# Fitting a minibinder to an LprI family protein

How can a small protein cover greasy side chains while also satisfying the polar and charged groups around them? This helical site poses that problem, with leucine and isoleucine lying among asparagine, glutamine, arginine and acidic residues. The target is a lysozyme inhibitor LprI family protein from Thiofilum, possibly a single domain of it.

Target sequence: MRILWGGLLWLTLSSYAGAANLNCTEIEKFSDDDSAIDLCLKQANDTLNRNYEQLQKRYKTSREKSTALLNMQIAWLALREAQCDLAGYNAQTKNSLMRTAQRCVVKMTLKRAHELREMP

Starting binder, 94 residues: MKRYKDTLKERIGLYKEIEELNADKETRVALAKVMEVFLAKVIKRLAEFYPDYDLSEVAEKLEEASKEKDIKEKLKKLVEVAKELIEIIEEEEQ

Co-folded model of the target and the binder:
Amino acid sequence: MRILWGGLLWLTLSSYAGAANLNCTEIEKFSDDDSAIDLCLKQANDTLNRNYEQLQKRYKTSREKSTALLNMQIAWLALREAQCDLAGYNAQTKNSLMRTAQRCVVKMTLKRAHELREMP
Amino acid sequence: MKRYKDTLKERIGLYKEIEELNADKETRVALAKVMEVFLAKVIKRLAEFYPDYDLSEVAEKLEEASKEKDIKEKLKKLVEVAKELIEIIEEEEQ
Repeated sequence: MRILWGGLLWLTLSSYAGAANLNCTEIEKFSDDDSAIDLCLKQANDTLNRNYEQLQKRYKTSREKSTALLNMQIAWLALREAQCDLAGYNAQTKNSLMRTAQRCVVKMTLKRAHELREMP
Repeated sequence: MKRYKDTLKERIGLYKEIEELNADKETRVALAKVMEVFLAKVIKRLAEFYPDYDLSEVAEKLEEASKEKDIKEKLKKLVEVAKELIEIIEEEEQ
């Protein structure tokens, strides 16, 4: 009973552990794992978009608030692209430029998603 | 390439919001700048990832959009480029 349960659970946990144990707030600690970076990019973007949509719904009856939210998002996208380009150029090697830029995008996007969640 | 597709869709969503709000010229110019930089990056990455794919037509469309003086028409052209890039990415992922 315990051996069969443990074997089946191991197979299931191995599948979920690959996805469920990824801590994207610590993306800097990954050993240049492209699959982990891609998953974290998706998680970060999904969280940002969900929180932005909640603000859109909250502010939709105010033209001023909706316009300010839109302009904030456009400006933030420009900042993210420029800041992460710089991070990539400052990478330790040219071979790590792309991964350094992508990790920057993950970190900025998660931080921004939190900021959007905290907006009144 | 999935990251780029998601980001292209996000920017198309901002354009839809610009149209719903009838946003001013300054807001439209700001999105156009963000889109021009990112669309060029996506085309470059597609050329690197799929070297046999002919990107000349979509690259020419981006160049034409960048030269457009009417900001409303420029954004429409940039959004069309974004939609074409999404289709290319989806086709190559199959």

All structures and changes in binding described here are computed, not measured. Each round edits the current lead, initially the starting binder, and is compared with it. Edits always refer to binder residues.

## Round 1: Leu21Asn and Ser66Met

What follows from an amide in helix 1 and a methionine in helix 3?

Prediction: The score is about level, and the lead stays. Leu21 rests against target Ser66 and makes a backbone hydrogen bond to target Arg63, whereas Asn21 holds no steady contact. The binder's own position 66 has none in either form. The contacts do not explain why the loss is tolerated.

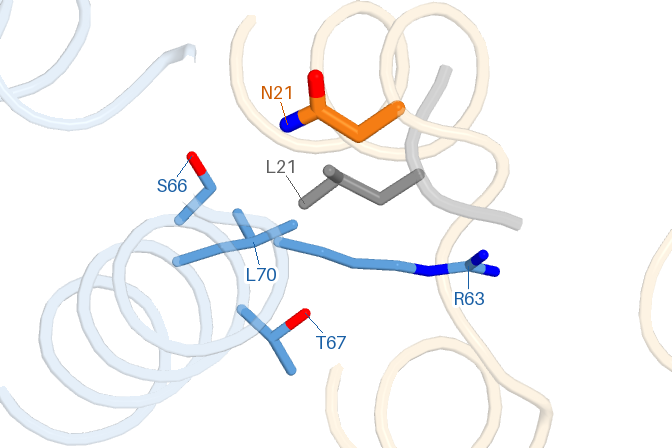
Leu21Asn near target Arg63 and Ser66, with the old side chain gray, the new one orange and target residues blue. Dashes in these pictures mark polar contacts in a single prediction; only those that persist from model to model count as bonds in the text.

## Round 2: Thr27Ile

How does a larger, nonpolar side chain fare here in helix 2?

Prediction: It is inferior by the score and is dropped. Thr27 lies against target Leu70 and Asn71, hydrogen-bonding to the latter. Isoleucine has no hydroxyl and keeps only Leu70. Its extra bulk may fit poorly.

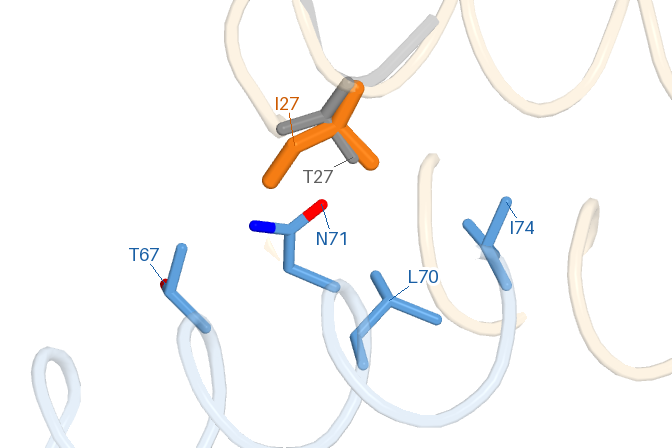
Thr27Ile with target Leu70 and Asn71.

## Round 3: Leu21Ile and Thr27Tyr

What happens with a branched residue at 21 and a ring at 27?

Prediction: The pair is far inferior by the score and is discarded. No reliable binding arrangement emerges to compare with the old contacts at target Arg63, Ser66, Leu70 and Asn71. Crowding by tyrosine is plausible, but either edit could be responsible.

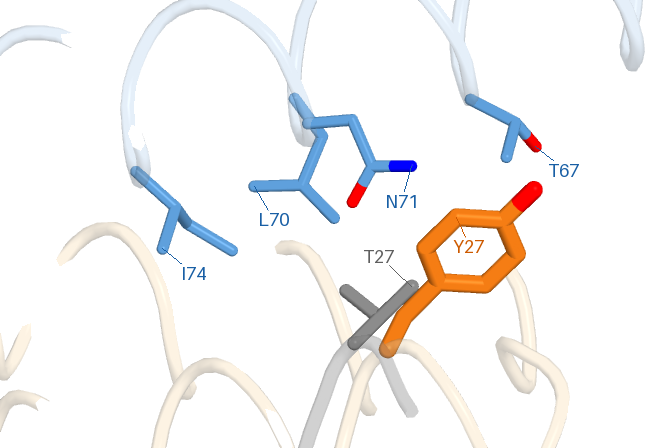
Thr27Tyr with target Leu70, Asn71 and Ile74.

## Round 4: Leu21Met

What does an unbranched hydrophobic side chain do at 21?

Prediction: By the score it is superior, and it becomes the current lead. Met21 keeps leucine's contacts with target Arg63 and Ser66 and also reaches Thr67. Its flexible chain probably follows this surface more closely.

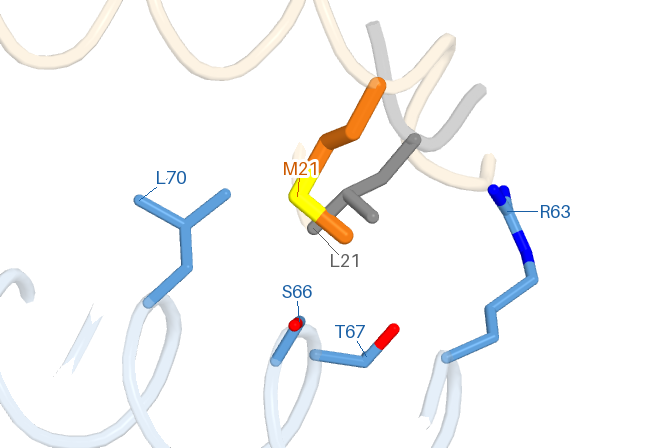
Leu21Met with target Arg63, Ser66 and Thr67.

## Round 5: Met21Gln and Thr27His

How do two polar replacements compare with the lead?

Prediction: They score as far inferior, so neither is kept. Met21 and Thr27 together cover target Ser66, Thr67, Leu70 and Asn71, but the variant cannot be placed with confidence. A ring at 27 is again a suspect, though its effect cannot be separated from glutamine's.

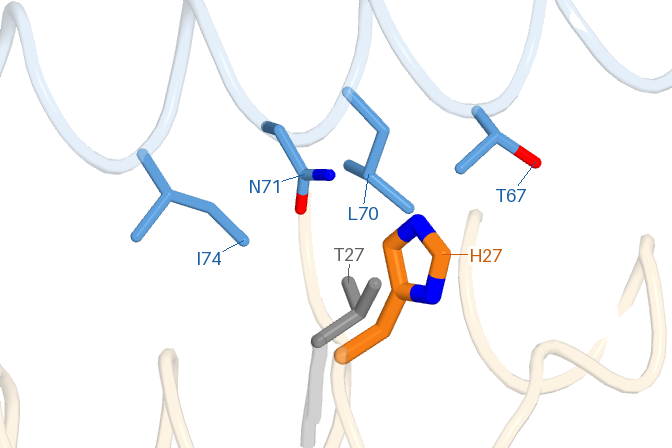
Thr27His with target Thr67, Leu70 and Asn71.

## Round 6: Lys9Trp and Ala23Tyr

What comes of aromatic residues in helix 1 and the following loop?

Prediction: The design is far inferior by the score and is set aside. Position 9 has no stable target contact before or after. Ala23 grazes target Arg63 and Leu70, while Tyr23 presses on both, plus Ser66 and Thr67. Binder Ile18 gains target Leu70, but binder Leu14, Glu17 and Met21 each lose packing. Tyrosine may displace its neighbors, although tryptophan could also contribute.

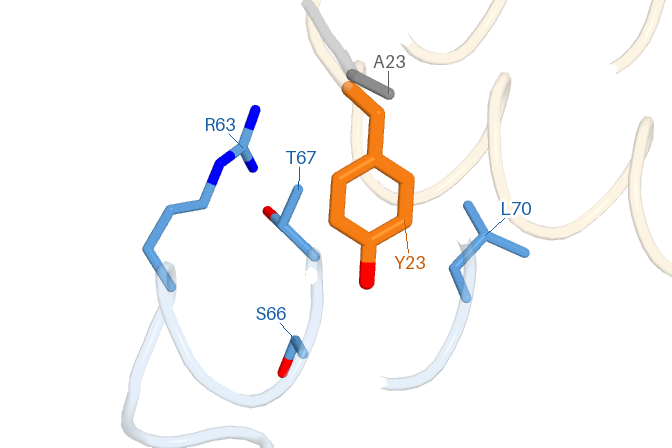
Ala23Tyr with target Arg63, Ser66, Thr67 and Leu70.

## Round 7: Glu17Ser and Leu31Val

What is the effect of shortening a side chain in both helices 1 and 2?

Prediction: The score rates this far inferior, and the lead is unchanged. Glu17 hydrogen-bonds to target Tyr52 and Gln56 and leans on Leu70; serine keeps only the Gln56 bond. Val31 still meets target Ile74, but binder Thr27 and Val34 lose packing on target Asn71 and Ala78, respectively. Either shortening may loosen the fit.

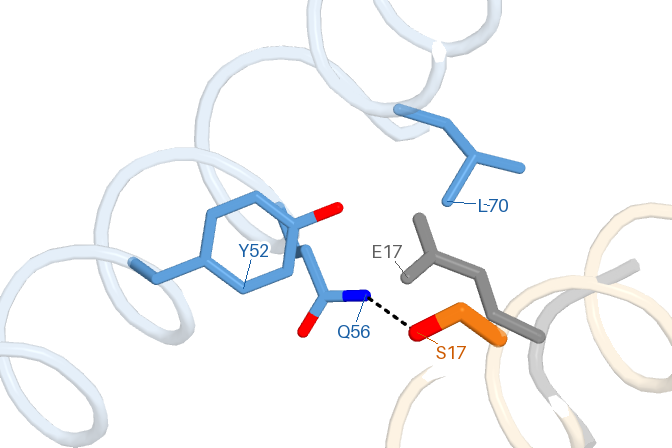
Glu17Ser with target Tyr52, Gln56 and Leu70.

## Round 8: Val34Ala and Arg45Leu

How does helix 2 respond to losing some bulk and a charge?

Prediction: This pair is superior by the score, and both edits join the lead. Val34 touches target Ala78, and Arg45 by now only brushes target Tyr89. Neither replacement has a steady target contact, so the contacts leave the gain unexplained. Both residues favor helices, which might help, but neither can be credited alone.

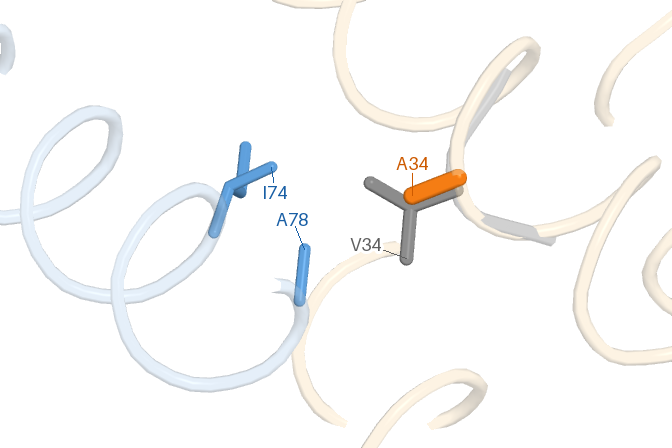
Val34Ala with target Ile74 and Ala78.

## Round 9: Ala23Leu

What does a larger aliphatic residue do in the loop?

Prediction: Leucine is inferior by the score, so alanine stays. Leu23 only skims target Arg63, Thr67 and Leu70. Binder Met21 loses target Thr67, and binder Thr27 loses target Asn71, despite new contacts near the start of helix 1. As with tyrosine, bulk here seems to disturb nearby packing.

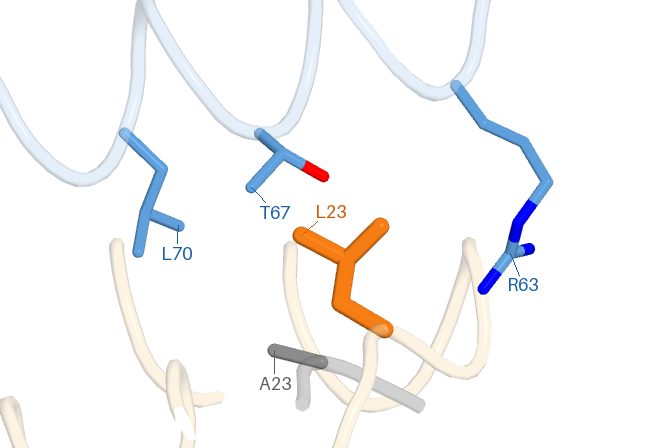
Ala23Leu with target Arg63, Thr67 and Leu70.

## Round 10: Glu10Gln

What happens when an acid in helix 1 becomes an amide?

Prediction: The score finds glutamine superior, and it is carried forward. Glu10 lies on target Leu77 and forms a salt bridge with Arg80. Gln10 keeps Leu77 and hydrogen-bonds to target Asn45, Asn49 and Arg80, while binder Thr7 also gains a bond to that arginine. An amide both donates and accepts hydrogen bonds, which likely suits this polar cluster.

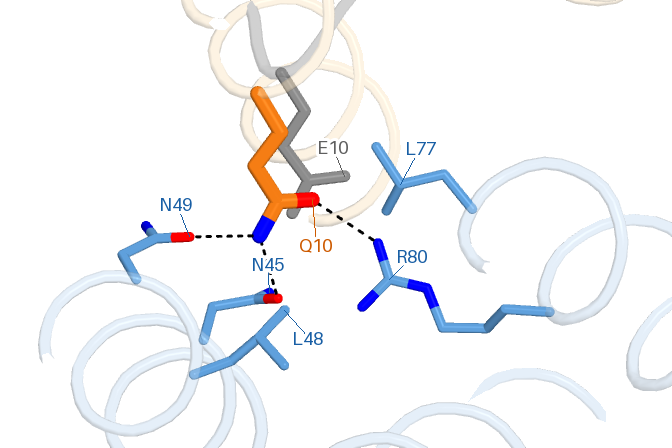
Glu10Gln with target Asn45, Asn49, Leu77 and Arg80.

## Round 11: Leu14Ile

Does the branching of this helix 1 residue matter?

Prediction: The two are comparable by the score, and leucine remains. Leu14 touches target Tyr52, Leu70, Gln73 and Ile74; isoleucine retains only Gln73 and Ile74. Binder Ile18 and Met21 pick up target Leu70, perhaps compensating.

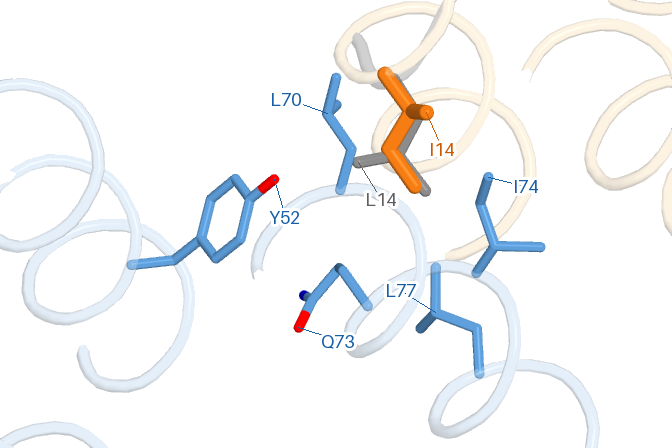
Leu14Ile with target Tyr52, Leu70, Gln73 and Ile74.

## Round 12: Thr27Phe

How does a ring at 27 fare as the only edit?

Prediction: It proves inferior by the score and is not kept. Phe27 spreads beyond target Leu70 and Asn71 to Thr67 and Ile74, but the Asn71 hydrogen bond disappears and binder Leu31 loses target Ile74. The ring appears to take up space that a neighbor was using.

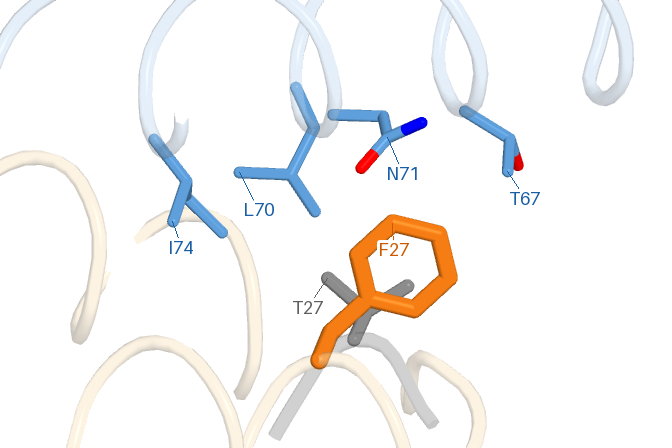
Thr27Phe with target Thr67, Leu70, Asn71 and Ile74.

## Round 13: Asp6Ile

What follows from replacing an acid early in helix 1 with a hydrocarbon?

Prediction: Superior by the score, this variant takes over as the current lead. Asp6 hardly reaches target Asn45, whereas Ile6 settles against both Leu41 and Asn45. Binder Arg3 trades target Leu41 and Gln102 for a salt bridge with Asp85. Covering the target's leucine with a nonpolar group is a likely benefit.

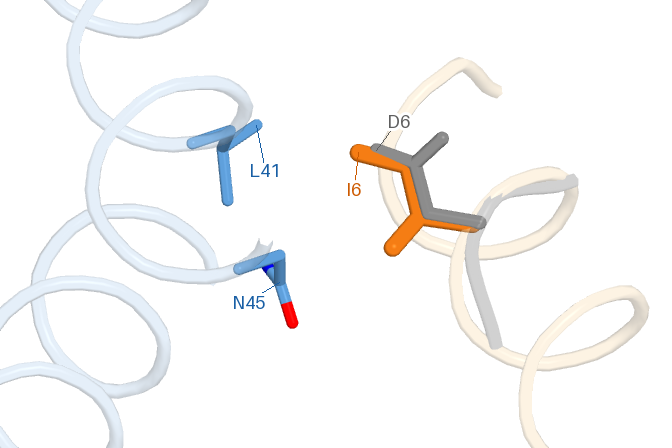
Asp6Ile with target Leu41 and Asn45.

## Round 14: Glu17Asp and Phe38His

What do a shorter acid at 17 and a polar ring in helix 2 bring?

Prediction: The score barely moves, and neither edit is adopted. Asp17 bonds to target Gln56 but gives up Tyr52 and Leu70. His38 keeps phenylalanine's contact with target Glu81 and adds a hydrogen bond, while binder Lys41 loses its salt bridge there. Gains may offset losses. Since Ser17 also lost Tyr52, that loss alone seems insufficient to explain round 7.

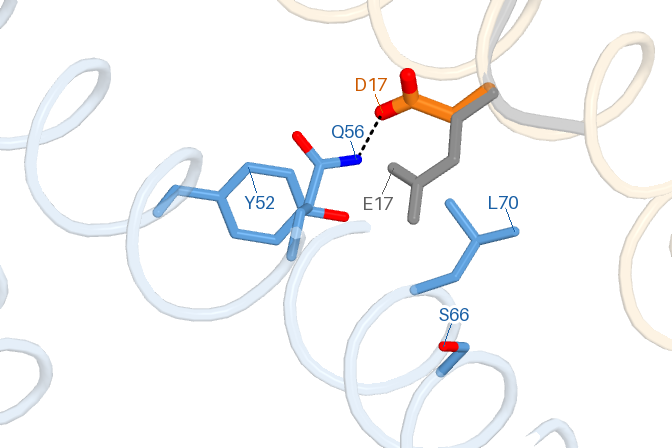
Glu17Asp with target Tyr52, Gln56 and Leu70.

## Round 15: Lys2Arg

Does the choice of positive residue matter at the start of helix 1?

Prediction: By the score it is a tie, so lysine stays. Both touch target Asp38, and arginine adds a salt bridge. Competition from water may make such a peripheral ion pair worth little.

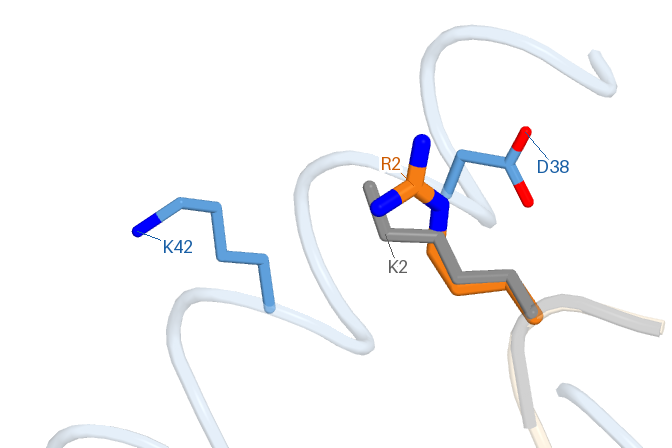
Lys2Arg with target Asp38 and Lys42.

## Round 16: Leu14Gln

How does a polar side chain fare at 14?

Prediction: Glutamine scores on a par with leucine and is not adopted. It loses target Tyr52, still lies against Leu70 and Ile74, and hydrogen-bonds to the backbone of Gln73. The position apparently need not be strictly hydrophobic.

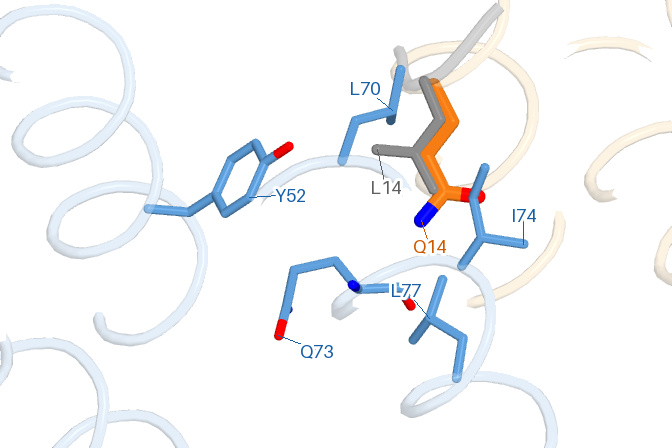
Leu14Gln with target Leu70, Gln73 and Ile74.

## Round 17: Phe49Ile

What is the effect of removing this ring from helix 2?

Prediction: The score is essentially unchanged, as is the lead. Phe49 only grazes target Met98, and isoleucine makes no lasting contact. There was probably little to lose.

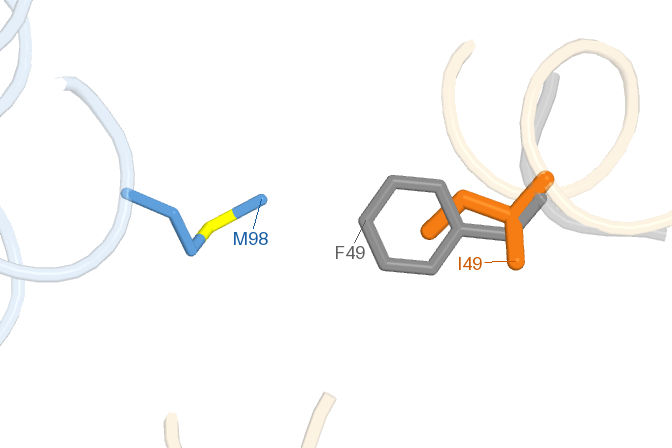
Phe49Ile with target Met98.

## Round 18: Leu14Ala

What happens when side chain 14 is cut to a methyl group?

Prediction: Alanine is roughly equivalent by the score, and leucine is retained. Broad packing shrinks to a light touch on target Leu70 and Ile74, while binder Arg11 gains a hydrogen bond to the target's Ile74 backbone. Leu14 seems to contribute less than its contacts suggest.

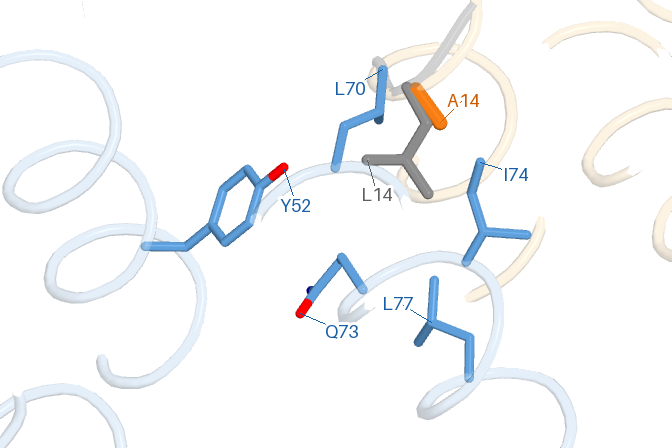
Leu14Ala with target Tyr52, Leu70 and Ile74.

## Round 19: Thr27Val

What if threonine's hydroxyl becomes a methyl of similar size?

Prediction: The score shows no clear difference, and threonine stays. Like isoleucine, valine keeps target Leu70 and loses Asn71, while binder Asp24 gains a salt bridge with target Arg63. Size therefore seems to matter more than the hydrogen bond, although isoleucine was tried on an earlier lead.

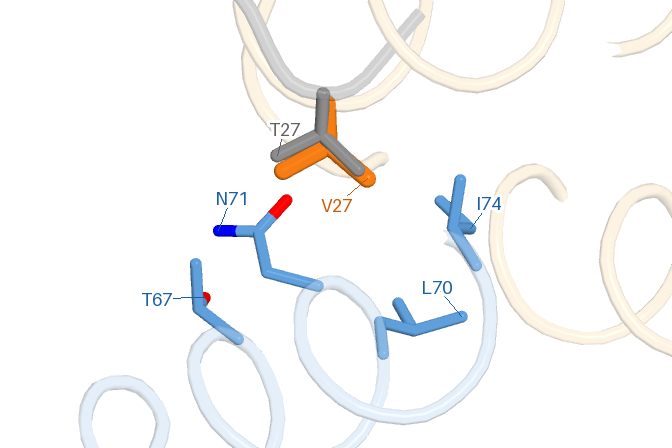
Thr27Val with target Leu70 and Asn71.

## The resulting design

The best design comes from round 13 and carries Asp6Ile, Glu10Gln, Leu21Met, Val34Ala and Arg45Leu. It is far superior to the start by the score, with a confidently predicted interface.

Final sequence: MKRYKITLKQRIGLYKEIEEMNADKETRVALAKAMEVFLAKVIKLLAEFYPDYDLSEVAEKLEEASKEKDIKEKLKKLVEVAKELIEIIEEEEQ

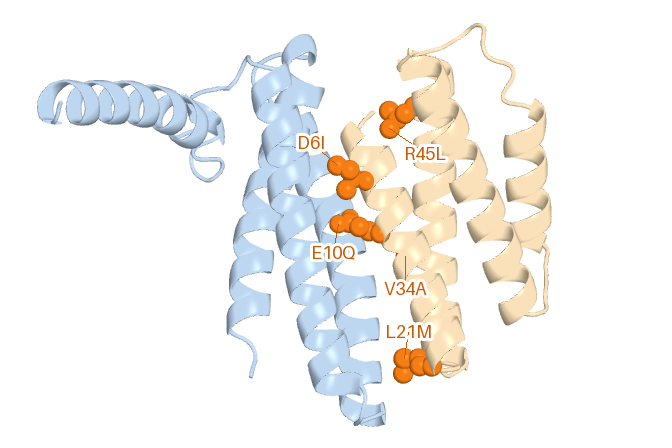
The whole final complex, with the target pale blue, the binder pale orange and side chains that differ from the start as orange spheres.

## What this target wants

The predictions favor a binder whose helix 1 matches each patch it crosses: nonpolar Ile6 at target Leu41, the amide of Gln10 among target Asn45, Asn49 and Arg80, and flexible Met21 over target Ser66 and Thr67. Binder Ala34 and Leu45 are favored as a pair, for unclear reasons.

In the modelled interface, binder Glu17 bonds to target Tyr52 and Gln56, binder Leu31 covers target Ile74, and binder Arg3 and Lys41 pair with target Glu81 and Asp85, though none is edited alone. Binder position 14 tolerates varied side chains, and the edits at 2 and 49 make little difference.

The predictions favor keeping binder positions 23 and 27 small, with alanine at 23 and threonine or valine at 27. They argue against shortening 17 and 31 together, and against adding bulk beside target Thr67, Leu70 and Asn71 from positions 23 or 27, where new contacts tend to come at the expense of existing ones.